# Reviewing a minibinder for CD209 antigen-like protein E

The binder covers a patch of CD209 antigen-like protein E, from Ovalentaria, made of one face of a helix and the loops beside it. The surface mixes exposed aromatic and aliphatic side chains with small hydroxyl groups and positive charges. All structures and binding effects described here come from computation, and none has been measured.

Target sequence, possibly a single domain of the protein: LLCPTHWRYFKTKCYFVSTVKKNWTESRRACISEGADLVIINNHEEQSFVHGMLHKDQNAWIGLTDSLTEGVWMWVDKTPVTKSYWLPGQPNNYRGQDCGEMVQTDSGGKWNDDGCFSQQLWICEK

Starting binder, 85 residues: SFYKILIEKLLKLAEKFEKDGKEHKEEIKEVKKLLEEFKKIIGKSDVLSEEEKKIAKKIFEKLKKLAKKHGNHADEVDFYIAFFI

Co-folded model of the target and the binder:
């Protein structure tokens, strides 16, 4: 098998969408417990695939936060963001600890910032 | 270094525990001292040695216990600790 049961294969990696909600940190730990981490999105094809895993009204945590260096968005592997898919007007520095989530729009998936302690679905990759 | 920034964040949270007026002043002082000493031990490297990881684990167990007693900061402590792999 290319991927474990309930994980989807895409371009050499396996992706999983949760069916329960957790805050960003607990979501990350859930991914790590499966030998994965929260999803990192580096290109349009990956953005489209990950967005397509979500149902129309679902939002989900991705591996993005600005809480380590305020105002500097980084992936969970400590790399900087290269291509971004933010909603218009985002990100904003609304709180001291913001994390990135995939959200649904009429034109496809976009990123939004939310307080890291909010409960959301999450997406792992490995 | 990346880990020194995380330790500074944790030190500020420990100071917030004192401002919340809760008991456990001795435990808070102990944890702050351990974090300051740990900050001095870690070098300029962004990679922790196995010994440094063991020291960090002991400090973080103490800090987690304090954070549970100070509920409204527990999630913040958990957030920063999760970056010490």
């Amino acid at each position: 098998l290319l991927c474990p049961t309930h994980w989807r294969y895409f371009k050499t990696k396996c992706y999983f969408v949760s069916t329960v909600k957790k805050n960003w940190t607990e979501s990350r730990r859930a991914c790590i417990s499966e030998g994965a981490d929260l999803v990192i999105i580096n290109n349009h094809e990956e953005q489209s695939f990950v967005h397509g895993m979500l149902h129309k009204d679902q939002n989900a945590w991705i591996g993005l936060t600005d809480s380590l260096t305020e105002g500097v968005w980084m992936w969970v592997d400590k790399t900087p963001v290269t291509k971004s898919y933010w909603l218009p007007g985002q990100p904003n520095n609304y709180r001291g600890q913001d994390c990135g989530e995939m959200v649904q729009t009429d034109s496809g998936g976009k990123w939004n910032d939310d307080g890291c302690f909010s409960q959301q679905l999450w997406i792992c990759e490995k | 270094s990346f880990y020194k920034i995380l330790i500074e964040k944790l030190l500020k949270l420990a100071e917030k525990f004192e401002k919340d007026g809760k008991e456990h002043k001795e435990e808070i002082k102990e944890v702050k001292k351990l974090l300051e000493e740990f900050k001095k031990i870690i070098g300029k490297s962004d990679v922790l040695s196995e010994e440094e990881k063991k020291i960090a684990k002991k400090i973080f167990e103490k800090l987690k216990k304090l954070a549970k007693k100070h509920g409204n900061h527990a999630d913040e402590v958990d957030f920063y600790i999760a970056f010490f792999i």

The binder's first helix lies against target L68 and K78, while its fourth helix meets target W24, R28, R29, S67 and F117. Each round alters the parent, meaning the best design so far. Substitutions always refer to the binder.

## 1. D75Q and F79H

The thing to know about D75Q with F79H is that the pair greatly strengthens the predicted interaction. Both lie in the fourth helix, where Q75 touches target F117 as the aspartate did. F79 rested against target W24, T65 and S67. H79 gives up T65, reaches C116 and F117, and hydrogen bonds to T25 and S67.

A ring with polar nitrogens plausibly suits a site lined with both aromatics and hydroxyls, though this round cannot divide the credit. Elsewhere, binder I5, D46 and Y80 pick up contacts with target L68, K78 and S67, respectively. This variant becomes the parent.

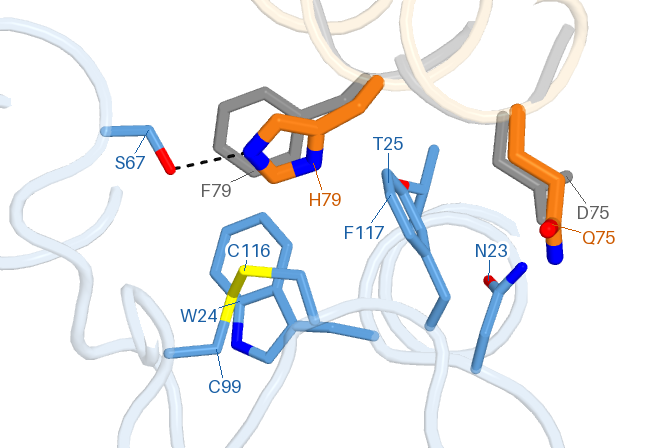
F79H and D75Q near target W24, T25, S67 and F117, with old side chains in gray, new ones in orange and target residues in blue. Here and below, any dashes link polar atoms that lie close in one sampled model; only those that persist from model to model count as bonds in the text.

## 2. I5F, L6I, D78Q and F83S

In the variant carrying I5F, L6I, D78Q and F83S, predicted recognition of the target is far poorer than in the parent. No reliable bound structure emerges. In the parent, I5 and L6 touch target L68, D78 forms a salt bridge with target R29, and F83 covers target W24, T65, S67 and L68. Removing the charge and the large ring could each be costly, but the effects cannot be separated.

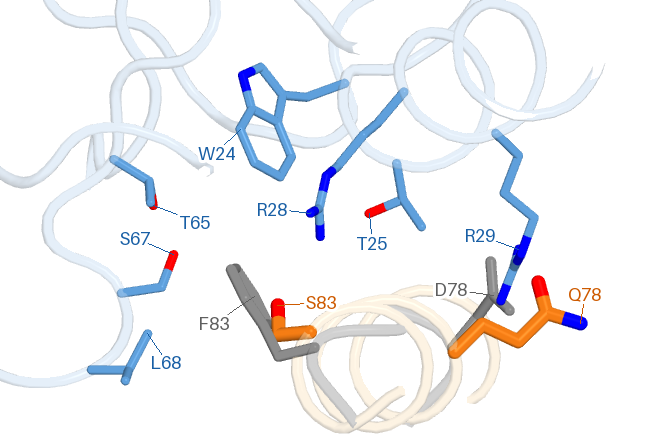
F83S and D78Q, laid onto the parent's pose, near target W24, R29, S67 and L68.

## 3. L6M

Introducing L6M into the first helix lowers the binder's predicted affinity. Methionine still touches target L68, but binder K9 loses its contact with that leucine and binder Y80 leaves target S67. The flexible, unbranched chain may support the surrounding contacts less well than leucine does.

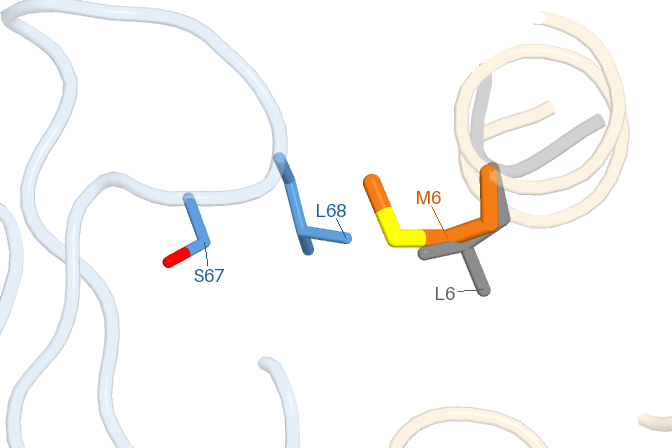
L6M beside target S67 and L68.

## 4. D78Y

For D78Y, in the fourth helix, the computed result is a large loss in binding relative to the parent. The salt bridge with target R29 gives way to a ring that only grazes T25 and R29. Binder F2 gains target M74, but D46, H79 and F83 each lose a contact. Bulk appears to be a poor substitute for charge here.

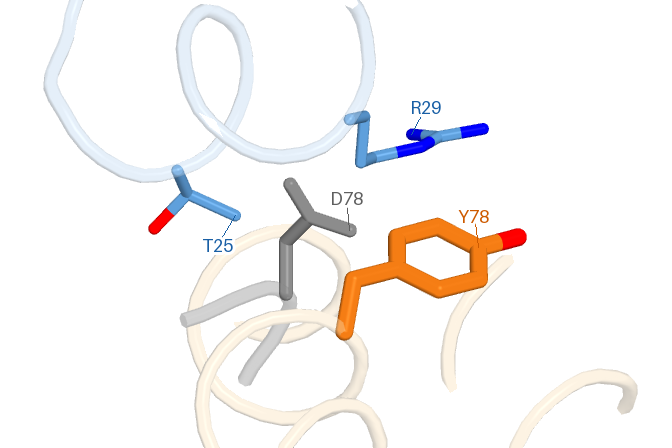
D78Y beside target T25 and R29.

## 5. D78V

D78V sharply weakens the predicted interaction. Valine cannot pair with target R29 and only brushes target T25 and E26. The backbone hydrogen bond between binder D46 and target K78 also disappears. Since a small side chain fares badly too, crowding alone is unlikely to explain the tyrosine result.

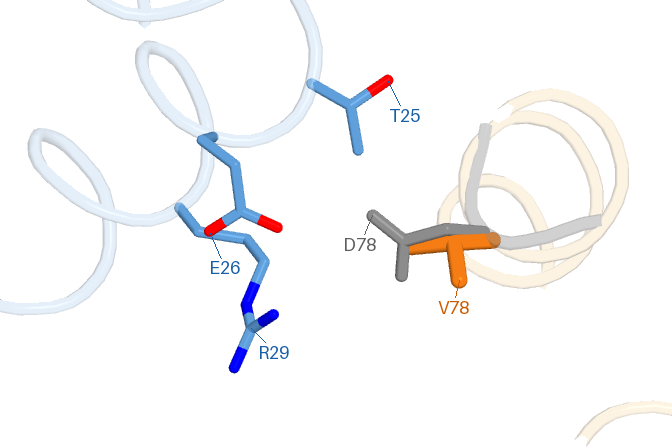
D78V near target T25, E26 and R29.

## 6. D78L

With D78L, modelled recognition is far poorer than in the parent. The binder cannot be placed with confidence, so there are no new contacts to read. Leucine is close to aspartate in shape but has no charge, which again points to the salt bridge with target R29.

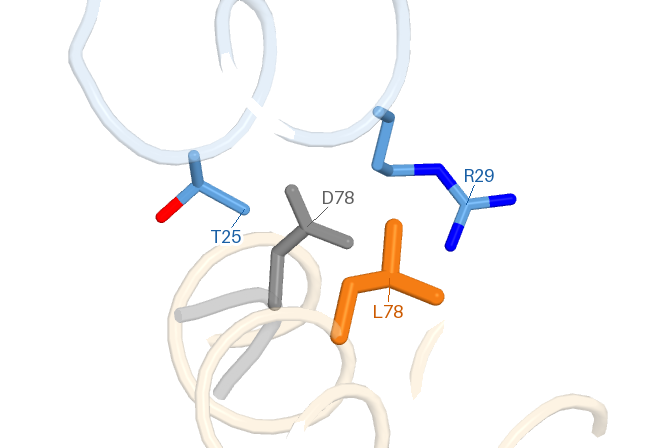
D78L near target T25 and R29.

## 7. F2Y

Introducing F2Y near the start of the first helix raises predicted affinity. Both rings lie against target L68 and K78, so the contacts do not explain the gain. Tyrosine keeps the aromatic face, and its hydroxyl may be more comfortable near a lysine and water. Y2 is carried forward in the new parent.

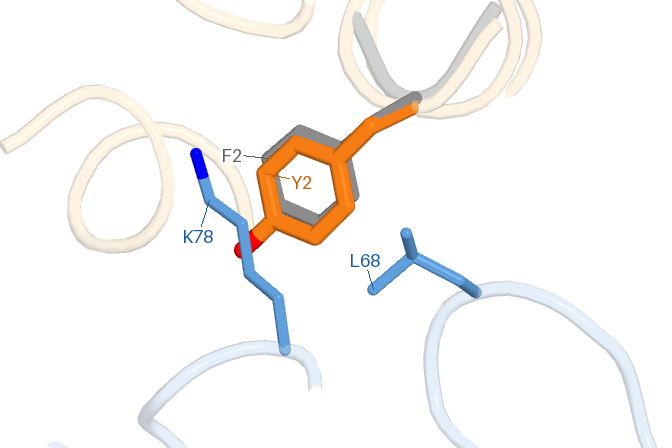
F2Y against target L68 and K78.

## 8. Y2I, K9E, D46Y and E76R

Binding is evaluated with Y2I, K9E, D46Y and E76R together, and the prediction is a large loss. The model finds no dependable arrangement of the complex. The set removes the ring beside target L68 and K78, and the lysine that touches L68 and hydrogen bonds to its backbone. It also enlarges the loop residue at target K78 and reverses the charge beside target F117. No single cause can be assigned.

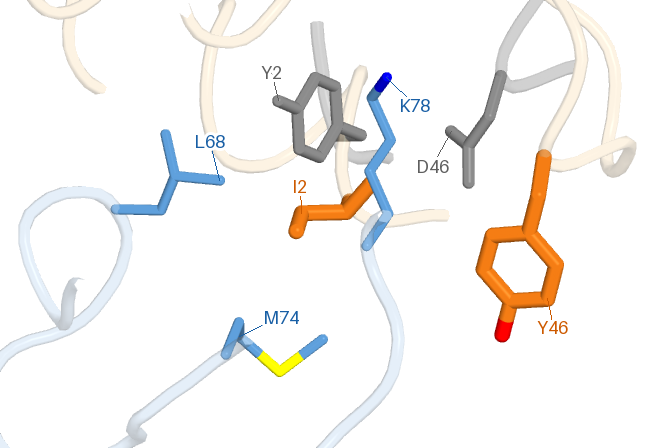
Y2I and D46Y near target L68, M74 and K78.

## 9. K9L and H79Y

Together, K9L and H79Y greatly weaken the predicted interaction, leaving no trustworthy pose. Leucine lacks the amine with which K9 can hydrogen bond to the backbone of target L68. Tyrosine is longer than histidine and may be unable to reproduce its bonds to target T25 and S67. Either change could be responsible.

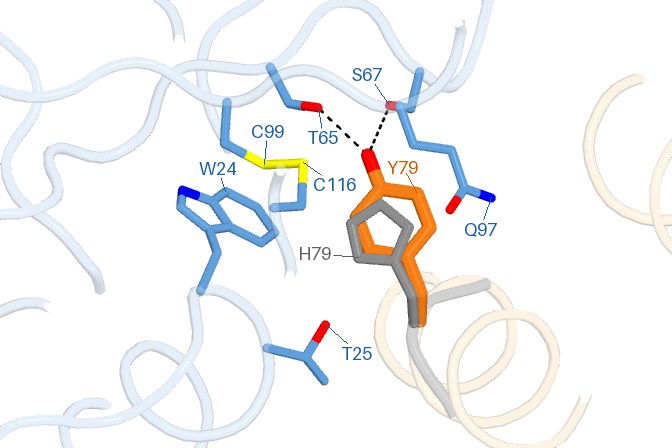
H79Y among target W24, T25, S67, Q97 and C116.

## 10. I5N, H79F, A82V and F83L

In the I5N, H79F, A82V and F83L variant, predicted recognition is poorer than in the parent. N5 still touches target L68. F79 lies against target W24, S67, Q97, C99 and C116 but makes neither of histidine's hydrogen bonds. L83 keeps target W24 while losing T65, S67 and L68.

V82 retains the backbone hydrogen bond to target R28 and adds contact with T25, R28 and R29. Any benefit from that may be hidden by the losses at positions 79 and 83.

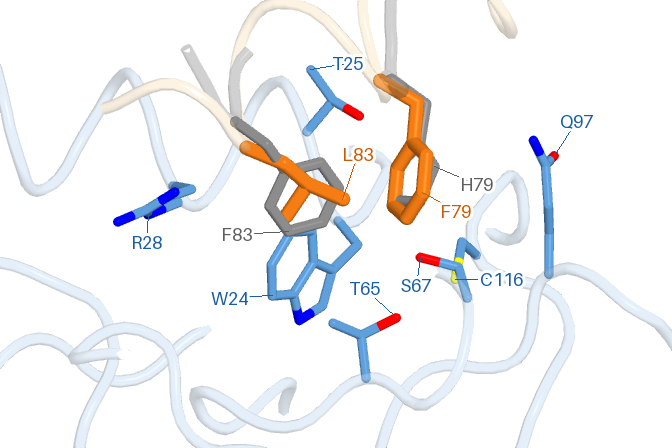
H79F and F83L near target W24, T25, T65 and S67.

## 11. H79L

Introducing H79L alone lowers predicted affinity by a wide margin. Leucine keeps target W24 and F117, but loses contact with S67 and C116 and cannot hydrogen bond to T25 or S67. Binder Y3 and D46 also lose their hydrogen bonds to target K78. This isolates the value of histidine, and suggests that hydrophobic contact alone does not satisfy the site.

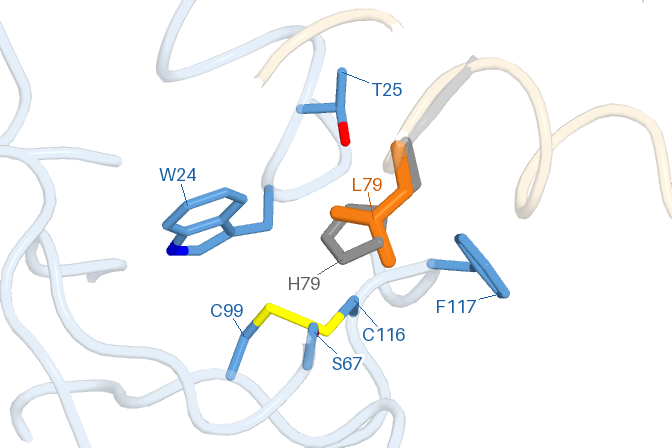
H79L among target W24, T25, S67, C116 and F117.

## 12. Y2E and E76M

For Y2E with E76M, computed binding falls far below the parent's. M76 touches target F117 as glutamate did. E2 forms a salt bridge with target K78 but no longer reaches L68. Binder K9 gains a hydrogen bond to the backbone of target S67, while Y3, I5 and Y80 lose their contacts with target K78, L68 and S67, respectively. The new ion pair probably cannot replace the ring, although M76 may share the blame.

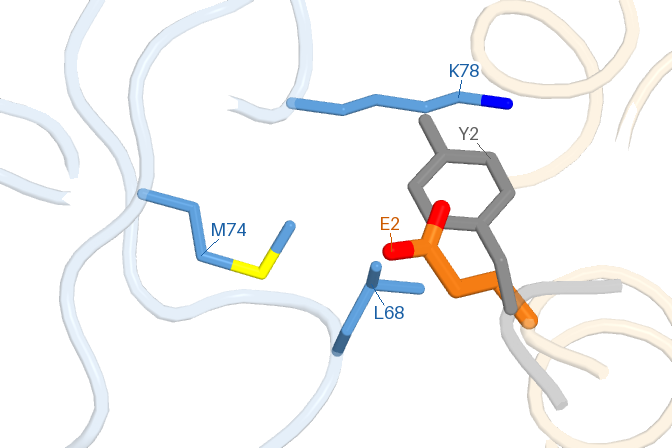
Y2E near target L68, M74 and K78.

## 13. D78Y

D78Y, now made in the parent carrying Y2, weakens the predicted interaction. The salt bridge with target R29 is gone, and the ring makes only glancing contact with T25. The penalty is milder than in round 4, and the other contacts hold, but aspartate is still preferred.

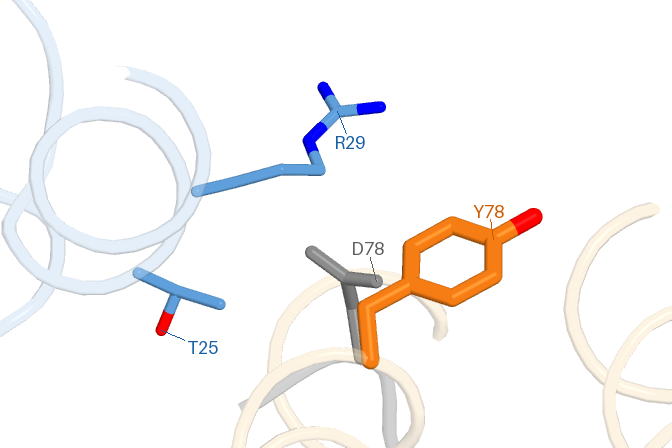
D78Y near target T25 and R29.

## 14. I5W and L6Y

In the I5W and L6Y variant, modelled recognition is much poorer than in the parent, and the binder's position becomes uncertain. Both original side chains rest on target L68. Two large aromatics may be too bulky to let the first helix sit against that loop.

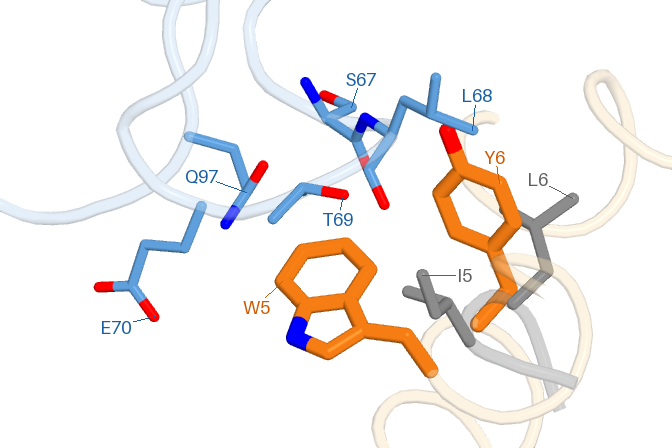
I5W and L6Y near target S67, L68 and T69.

## 15. L6M

Introducing L6M into the parent carrying Y2 sharply lowers predicted affinity. M6 keeps target L68, but binder I5 loses it. A new hydrogen bond from binder Q75 to target N23 does not compensate. As in round 3, a neighbor loses its hold on L68, suggesting that leucine helps organize this cluster.

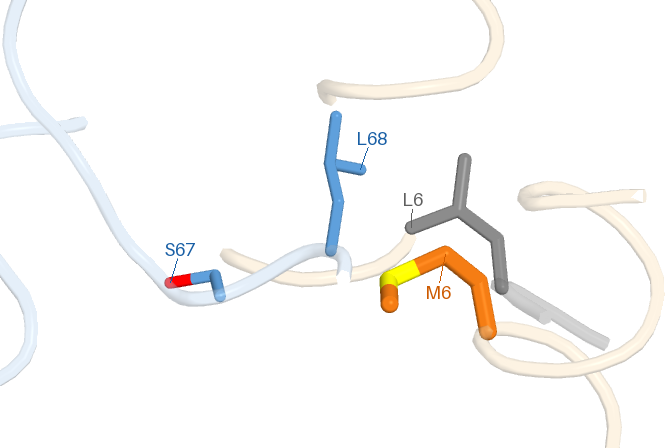
L6M next to target S67 and L68.

## 16. K9T, Q75E, E76A and D78E

The computed result for K9T, Q75E, E76A and D78E is a large loss in binding. The shorter T9 no longer holds target L68. E75 stays against target F117, but A76 scarcely reaches it. Binder H79 loses F117 and F83 loses L68, while I85 gains target R28. E78 preserves the salt bridge with target R29, so that pairing alone is not enough, and glutamate's own effect remains unknown.

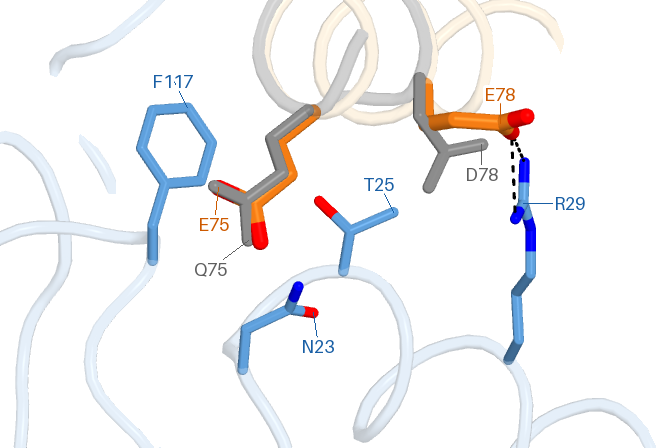
Q75E and D78E near target N23, T25, R29 and F117.

## 17. D46N, K64E, E76Q and A82I

Together, D46N, K64E, E76Q and A82I strengthen the predicted interaction. Where alanine offered only a backbone hydrogen bond to target R28, I82 keeps that bond and nestles against T25, R28, R29 and I32. Its branched chain plausibly suits the isoleucine and the aliphatic stems of the arginines.

N46 keeps the backbone hydrogen bond to target K78 and adds close contact with it. Q76 stays on target F117, and binder Y80 loses target S67. Position 64, in the third helix, makes no lasting contact before or after. None of the substitutions is isolated, and all pass into the new parent.

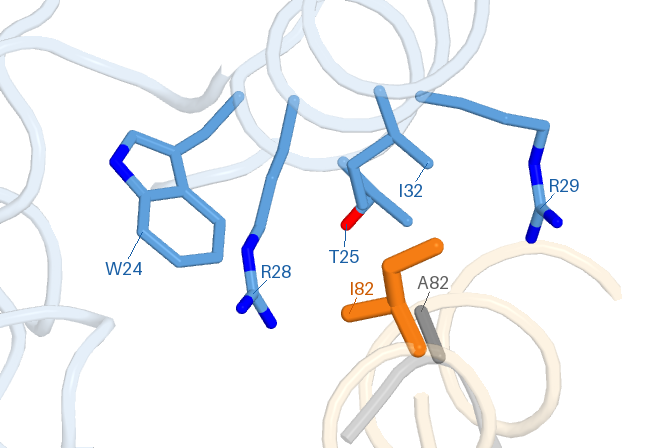
A82I against target T25, R28, R29 and I32.

## 18. Y2E, L6I, H79Q and Y80L

With Y2E, L6I, H79Q and Y80L, predicted recognition is far poorer than in the parent, and no credible complex forms. The set changes two side chains that touch target L68 and replaces the histidine ring at target W24, T25 and S67. Y80 only skims S67, so it seems a less likely cause, but the effects are confounded.

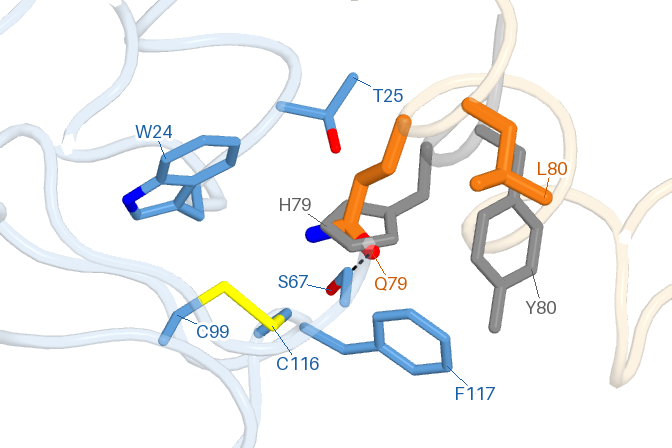
H79Q and Y80L near target W24, T25, S67 and F117.

## What this target wants from a binder

The best design comes from round 17 and is predicted to bind far better than the start, with a confidently modelled interface. It carries F2Y, D46N, K64E, D75Q, E76Q, F79H and A82I.

Final sequence: SYYKILIEKLLKLAEKFEKDGKEHKEEIKEVKKLLEEFKKIIGKSNVLSEEEKKIAKKIFEKLEKLAKKHGNHAQQVDHYIIFFI

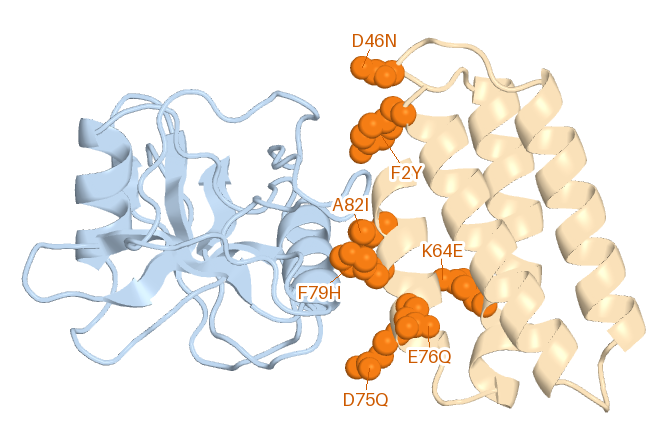
The final complex, with the target in pale blue, the binder in pale orange and side chains that differ from the start as orange spheres.

In the fourth helix, the predictions favor aspartate at 78 to pair with target R29, and histidine at 79 to touch target W24 while hydrogen bonding to T25 and S67. With less certainty, they favor isoleucine at 82 against the target helix, phenylalanine at 83 between target W24 and L68, and glutamines at 75 and 76 beside target F117.

Around target L68 and K78, they favor tyrosine at 2 and leucine at 6, supported by binder Y3, I5, K9 and N46. They argue against hydrophobic replacements at 78, leucine at 79 and methionine at 6. Removing the ring at 2 or 83, replacing K9, and placing large aromatics at 5 and 6 also look unfavorable, though each is seen only in combination with other changes.